Biochemist: A tryptophan sits on one strand of the site, on a GNAT family acetyltransferase from Actinomycetota.

The target reads: MRIRAVRESELELLQEIERAAGQAFRDIGMPEIAEDPPLPVSVLDGYRRAGRAWVADLDGPAGYVITDVVDGHPHVEQVSVHPRAARRGVGRALIGHLAAPVLTLTTFAEVPWNAPYYRRLGFVELADAELTPALREIREREAEHGLDRWPRICMRRCL

Our starting minibinder reads: MEGLEKLSEEALELVKAMAKFMEKNADRVLEVALAQEDLKEGEEVEVSFPEYYGDKKNIIQIILTFEKDKDGNLKVKSKVKKIEQ

In silico complex, binder last:
């Protein structure tokens, strides 16, 4: 398995990976999340051009990660692993490739492949008082988009 | 030791951080550079790589700016910025 930059020709494949990975939310009563459309190709292309989109190549793209820059640190916007590549360490490899001193993300607190998974990768939950203004703004936008119908948290990993 | 004593402790730690960054990240930097083949003349892309500076007390951003010149050659500039504490 090799982690590499996404190619322009692969952007629609990232959408397919996200659609496939998102179906698991139906099994836990969150069909709204499963039905959330992936980012448009033009937006994904922006991540590609900015050097913030990486693919796990396992006989072709099997997962991807995209990041924003928040407070000068990478903030994981999305990590998705195709179900056919599940339990192969793909998510760990993608996040490890970011190789940053500080990583942040937001995620669902009680979804098994969300906060519990990131906790095993060394992320810890940030208390409300620990949120920077930028991280707080992200959480506020997520709440405005209805994501706080399910418990969500911000997590940080320091290497 | 001539010259080395006159480097500020900060400057020496920045040099060490840049060297460590390049040792760890050459492949990532190459992948980012290859992704810029469709960059047009006059366009710039900034890519940042955070790295520890000193004894993990501070973080810097190593910022690479990619640009295509009129001959189609990819140029790369670098700078370093401290991230506020």
């Amino acid at each position: 398995m090799r982690i590499r930059a996404v190619r322009e020709s692969e952007l629609e494949l990232l959408q397919e990976i996200e659609r496939a990975a998102g179906q698991a939310f139906r099994d836990i009563g969150m069909p709204e999340i499963a039905e959330d459309p992936p980012l448009p190709v033009s937006v994904l292309d922006g991540y590609r051009r900015a050097g913030r989109a990486w693919v796990a190549d396992l006989d072709g793209p099997a997962g991807y990660v995209i990041t924003d820059v928040v407070d000068g640190h990478p903030h994981v916007e999305q990590v998705s692993v195709h179900p056919r590549a599940a339990r192969r360490g793909v998510g760990r490899a993608l996040i490890g490739h970011l190789a940053a001193p500080v990583l942040t993300l937001t995620t669902f607190a009680e979804v098994p492949w969300n906060a519990p998974y990131y906790r095993r990768l060394g992320f810890v939950e940030l208390a409300d008082a620990e949120l920077t203004p930028a991280l707080r703004e992200i959480r506020e936008r997520e709440a405005e988009h209805g994501l706080d119908r399910w418990p969500r948290i911000c997590m940080r990993r320091c290497l | 030791m001539e010259g080395l004593e006159k480097l500020s402790e900060e400057a020496l730690e920045l040099v060490k951080a840049m060297a460590k960054f390049m040792e760890k990240n050459a492949d990532r930097v190459l992948e980012v550079a290859l992704a810029q083949e469709d960059l047009k003349e006059g366009e710039e892309v900034e890519v940042s790589f955070p790295e520890y500076y000193g004894d993990k007390k501070n973080i810097i951003q190593i910022i690479l700016t990619f640009e295509k010149d009129k001959d189609g050659n990819l140029k790369v500039k670098s700078k370093v910025k401290k991230i506020e504490q």

How do they meet?

Structural biologist: The binder's first helix lies against the target's W54, H97 and R48 to G51, while its strands reach G72, H73, P101 and L159. These structures and all the outcomes are computed, so experiments might tell a different story. Each round is compared with the best design so far, the reference, and every change is to the binder.

Biochemist: We begin with Q to A at position 36 and I to D at position 59. The helix glutamine hydrogen-bonds to the backbone of target R49, and the strand isoleucine rests on H73 and P101.

Structural biologist: Predicted binding is sharply reduced, and no reliable pose emerges. Alanine cannot make that side-chain bond, and aspartate probably suits those rings poorly. We keep the starting design.

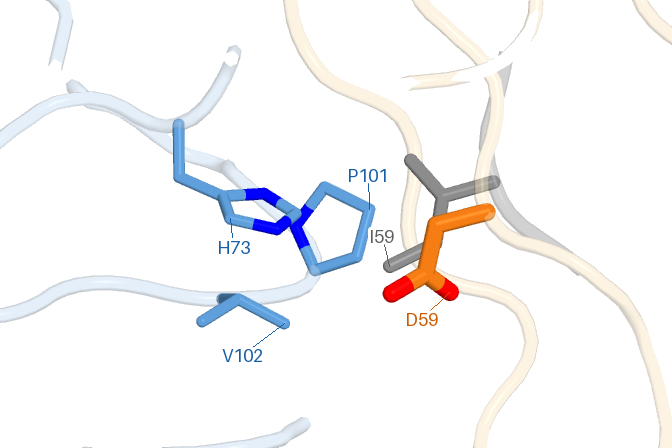
I to D at position 59, overlaid on the earlier pose near H73, P101 and V102, with the old side chain gray, the new one orange and target residues blue. Throughout, dashed lines are the polar contacts of just the one model drawn; the text counts only contacts that most of the models share.

Biochemist: What about N to I at position 25, a helix residue without steady target contact, plus I to H at position 59?

Structural biologist: That underperforms badly in silico, with no trustworthy pose. Histidine may be too bulky or polar against the target's P101, though the helix change could also matter.

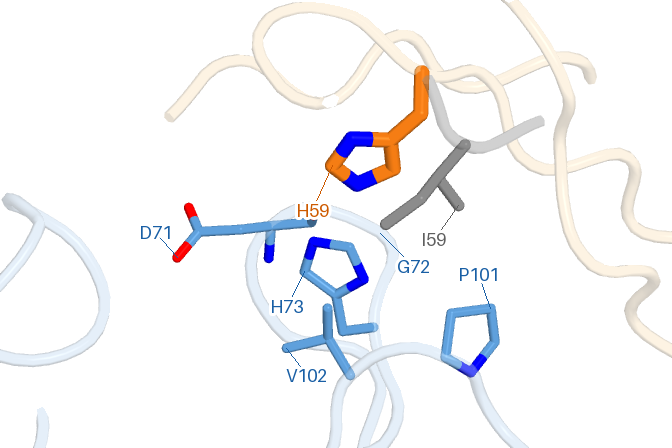
I to H at position 59, overlaid on the earlier pose beside target H73 and P101.

Biochemist: Next come P to A at position 50, on a strand touching target P74 and P101, and I to V at position 59.

Structural biologist: The pair outperforms the reference in silico and replaces it. A50 retains P101 but loses P74, and V59 keeps both its partners. Binder S48 now meets target V69, and Y52 bonds to the P101 backbone, although Q61 loses its bond to G72. Smaller nonpolar residues may let the strands settle closer.

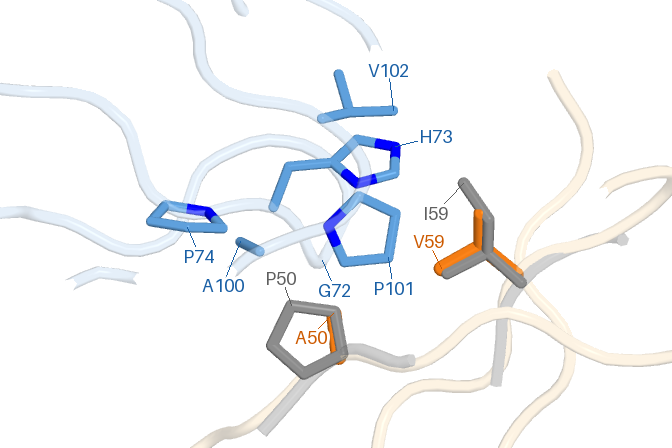
P to A at position 50 and I to V at position 59, with target H73, P74 and P101.

Biochemist: Now Q to L at position 36, the partner of target R49, and V to F at position 45, on a strand against target A50?

Structural biologist: These are expected to hurt greatly, and the placement becomes uncertain. Leucine has no polar group for the R49 backbone, and phenylalanine may crowd the helix carrying target A50.

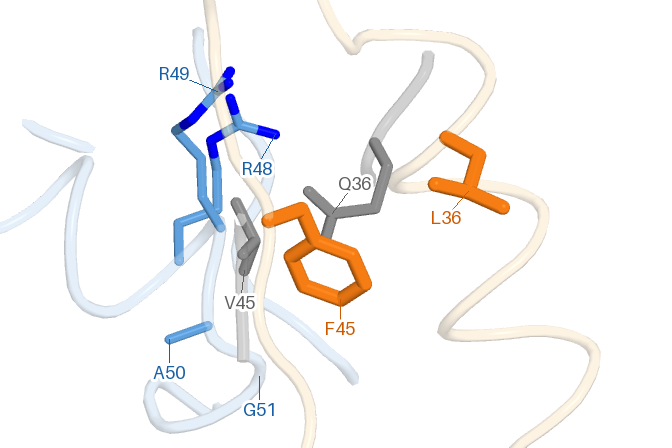
V to F at position 45 and Q to L at position 36, overlaid on the earlier pose by target R48 to G51.

Biochemist: In the loops, take L to W at position 39, which grazes target R49, and K to T at position 56, which bonds to the L159 backbone.

Structural biologist: The result is far inferior by the score and has no dependable pose. Threonine is probably too short to reach the target's terminal residue, and tryptophan may not fit.

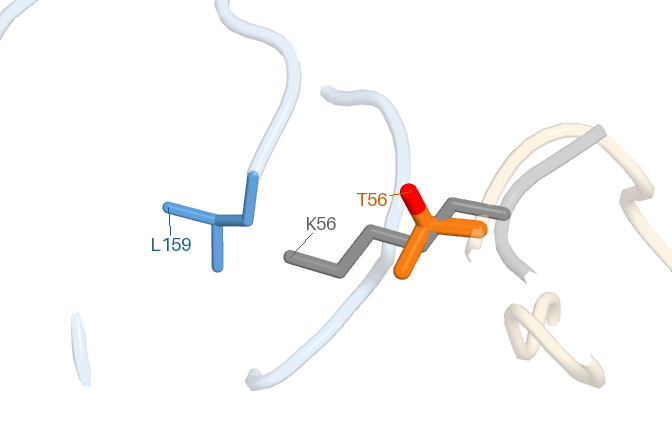
K to T at position 56, overlaid on the earlier pose near target L159.

Biochemist: How about V to I at position 47, against target A50, and E to D at position 51, a strand residue brushing P101?

Structural biologist: They are predicted to diminish binding severely, leaving the pose unresolved. The packing at target A50 may have no spare room, but the contacts don't really explain so large an effect.

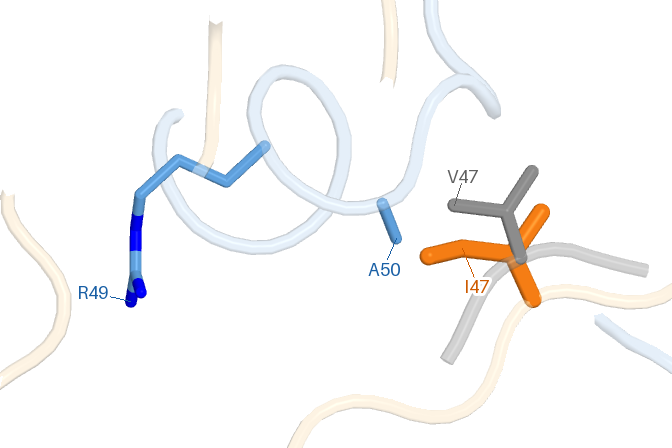
V to I at position 47 beside target R49 and A50.

Biochemist: Then Q to N at position 36, still bonded to the target's R49 backbone, and E to R at position 84, a loop residue with no steady contact?

Structural biologist: Predicted binding is improved, and both changes carry forward. N36 keeps the backbone bond, adds a further hydrogen bond to R49 and packs against it. R84 finds no steady partner. Binder R28 shifts from target H97 toward G51, and E31 loses a bond to A5. The shorter amide plausibly fits R49 better, though its effect isn't isolated.

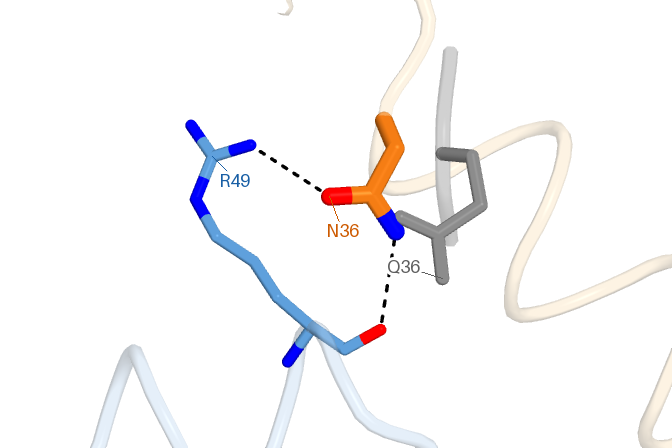
Q to N at position 36 with target R49.

Biochemist: Consider V to Q at position 32, lightly touching target R49 to G51 from the helix, and K to V at position 56, the link to L159.

Structural biologist: This variant falls far below the reference by the score, without a credible pose. Valine cannot reproduce lysine's hydrogen bond, and glutamine may be too long for its spot.

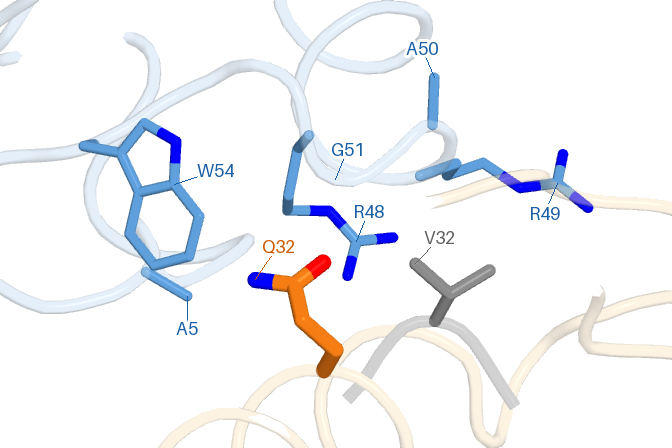
V to Q at position 32 near target A50, G51 and W54.

Biochemist: And A to E at position 35 with Y to I at position 52? The helix alanine's backbone bonds to target R49; the strand tyrosine bonds to P101 and lies against P101 and L159.

Structural biologist: Predicted binding drops steeply, and the binder isn't placed with confidence. Isoleucine lacks both the ring and the hydroxyl, while glutamate may obstruct a close backbone approach.

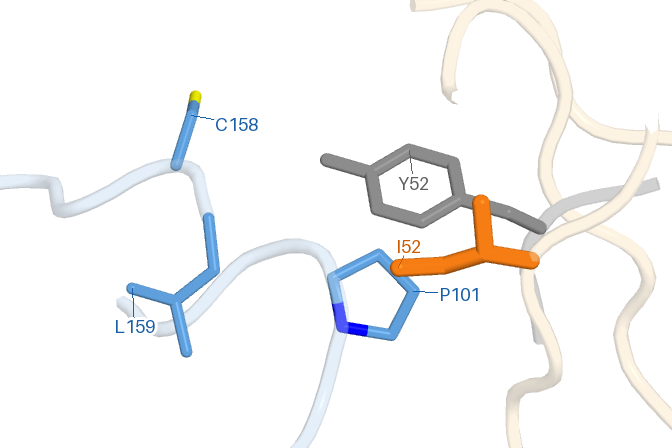
Y to I at position 52, overlaid on the earlier pose by target P101 and L159.

Biochemist: Suppose we make E to T at position 31, a helix residue skimming target A5, and E to D at position 46, a strand residue skimming target A50.

Structural biologist: That underperforms heavily in silico and yields no reliable pose. Such faint contacts offer little explanation.

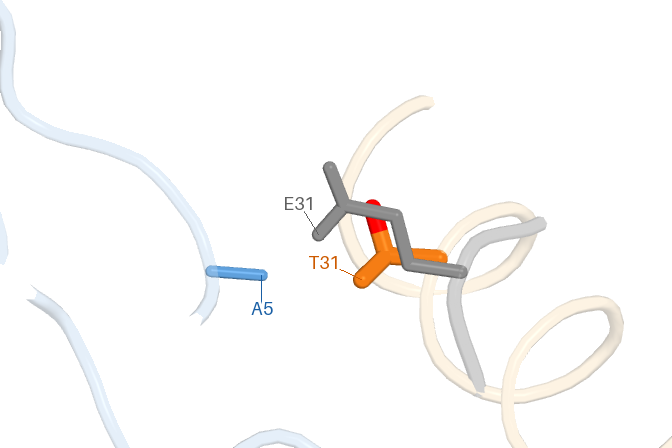
E to T at position 31 near target A5.

Biochemist: What if A to E at position 35, by target R49, is paired with E to D at position 51, by P101?

Structural biologist: It is expected to hurt substantially, and the pose is again uncertain. Crowding at 35 is plausible, but neither change appears alone, so we can't assign the loss.

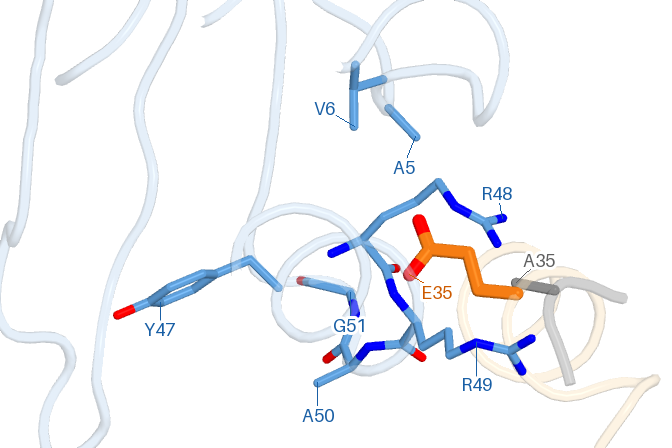
A to E at position 35, overlaid on the earlier pose by target R48 to G51.

Biochemist: Next, S to R at position 48, on a strand against target V69, and Q to E at position 85, the binder's tip against V102.

Structural biologist: The design is markedly inferior by the score, although it keeps a pose. The arginine still contacts V69, the glutamate only grazes V102, and binder Y52 and Q61 gain bonds to the L159 and G72 backbones. Charges beside nonpolar valines may cost more than those bonds return.

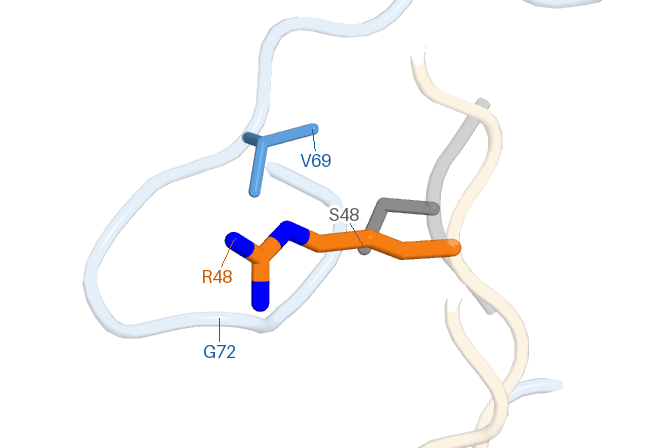
S to R at position 48 with target V69 and G72.

Biochemist: Take D to S at position 38, a loop residue salt-bridged to target R49, and A to I at position 50, just touching G72, H73 and P101.

Structural biologist: Predicted binding is greatly reduced, with no convincing pose. Serine gives up the charge pair, and isoleucine may push the strand off those target loops.

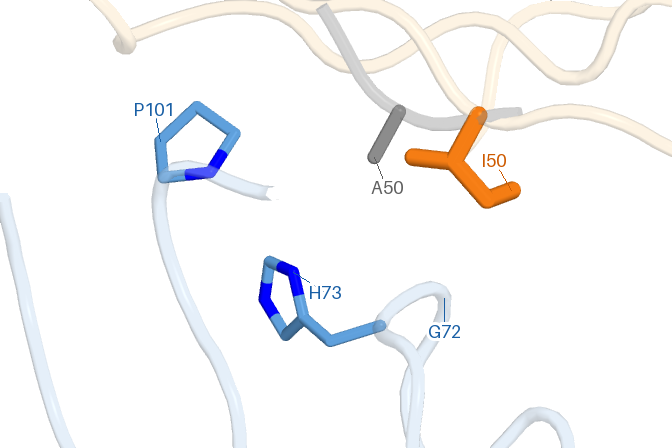
A to I at position 50 among target G72, H73 and P101.

Biochemist: Now A to G at position 35, backbone-bonded to target R49, and I to V at position 83, a loop residue resting on G72 and H73?

Structural biologist: Together they are predicted to boost binding, giving a new reference. G35 bonds through its backbone to target R48, and V83 only brushes D71 to H73. Binder R28 trades its G51 bond for packing and hydrogen bonds with H97. Losing the methyl at 35 may let the helix reseat, but either change could be responsible.

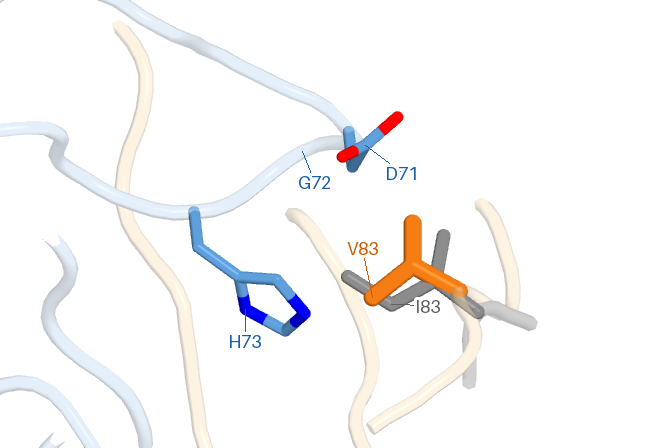
I to V at position 83 beside target D71, G72 and H73.

Biochemist: What of R to Q at position 28, which lies on target W54 and bonds to H97, with V to N at position 83, lightly touching D71 to H73?

Structural biologist: This underperforms by a wide margin in silico, and no firm pose remains. Glutamine probably lacks the reach and flat charged group that let arginine engage both rings.

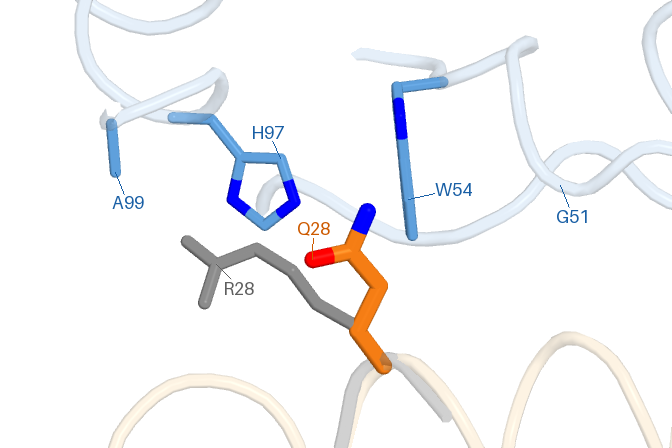
R to Q at position 28 near target W54 and H97.

Biochemist: Then E to K at position 46, grazing target A50, and K to Y at position 56, bonded to L159?

Structural biologist: They are expected to hurt considerably, and the placement is unreliable. Lysine's amine may suit the target's terminal carboxylate as threonine, valine and tyrosine cannot, though each comes with another change.

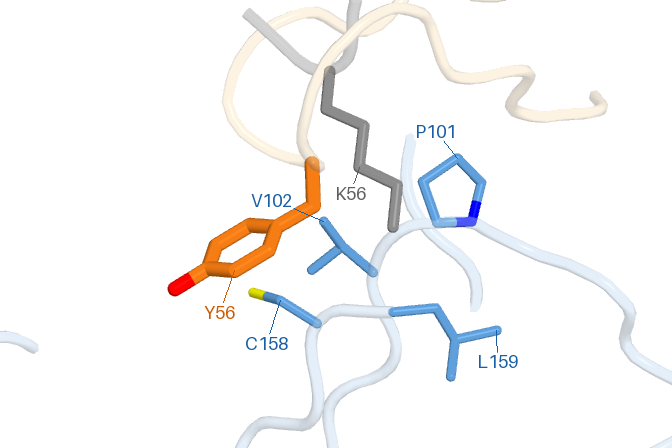
K to Y at position 56, overlaid on the earlier pose near target C158 and L159.

Biochemist: How about A to D at position 50, skimming target G72 and A99 to P101, and R to T at position 84, whose backbone now bonds to H73?

Structural biologist: That is much inferior by the score and lacks a settled pose. Aspartate may bury a charge without a partner. Threonine could keep a backbone bond, so its role is unclear.

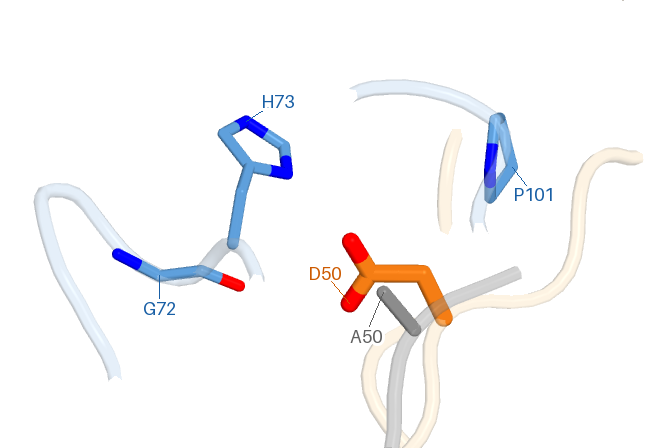
A to D at position 50 by target G72, H73 and P101.

Biochemist: And E to P at position 51, brushing target P101, with Q to E at position 61, on a strand against G72?

Structural biologist: The pair is predicted to diminish binding strongly, with no assured pose. Proline could distort the strand, and glutamate might be repelled by the target's nearby D71.

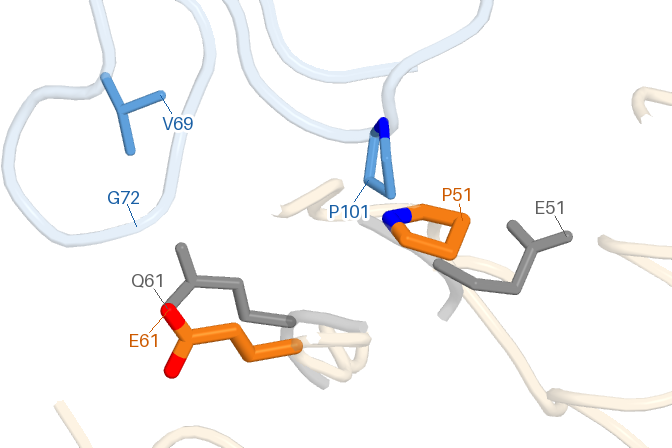
Q to E at position 61 and E to P at position 51, overlaid on the earlier pose by target V69, G72 and P101.

Biochemist: Which design comes out best overall?

Structural biologist: The one carrying G35, N36, A50, V59, V83 and R84. It far outperforms the start in silico, and its interface is modelled with confidence.

Its sequence is: MEGLEKLSEEALELVKAMAKFMEKNADRVLEVALGNEDLKEGEEVEVSFAEYYGDKKNVIQIILTFEKDKDGNLKVKSKVKKVRQ

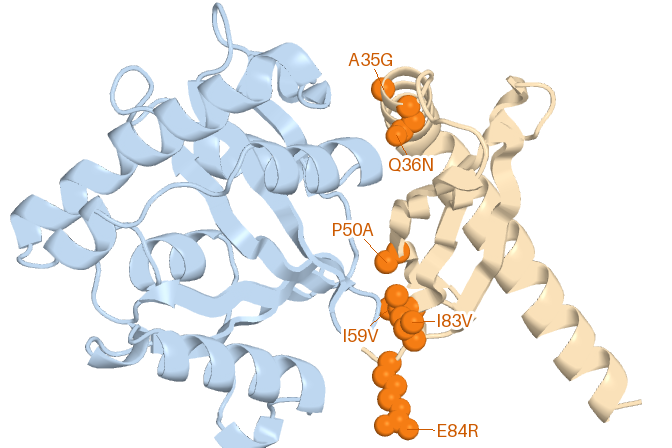
The whole final complex, with the target pale blue, the binder pale orange and side chains that differ from the start as orange spheres.

Biochemist: So what does this target want from a binder?

Structural biologist: On the binder's helix, the predictions favor arginine at 28 for the target's W54 and H97, and glycine at 35 close to R48. The target's R49 is served by a short amide at 36 and an acid at 38, with compact valines at 32, 45 and 47 around its A50 and G51.

Facing the target's H73 and P101, they favor small nonpolar residues, alanine at 50 and valine at 59. Tyrosine at 52 and lysine at 56 engage the target's P101 and terminal L159, while uncharged residues at 48 and 61 meet V69 and G72.

They disfavor extra bulk at these close contacts, new charges against nonpolar patches, and removing the side chains that bond to the target's backbone. Since the changes all come in pairs, each preference for a single position remains an inference.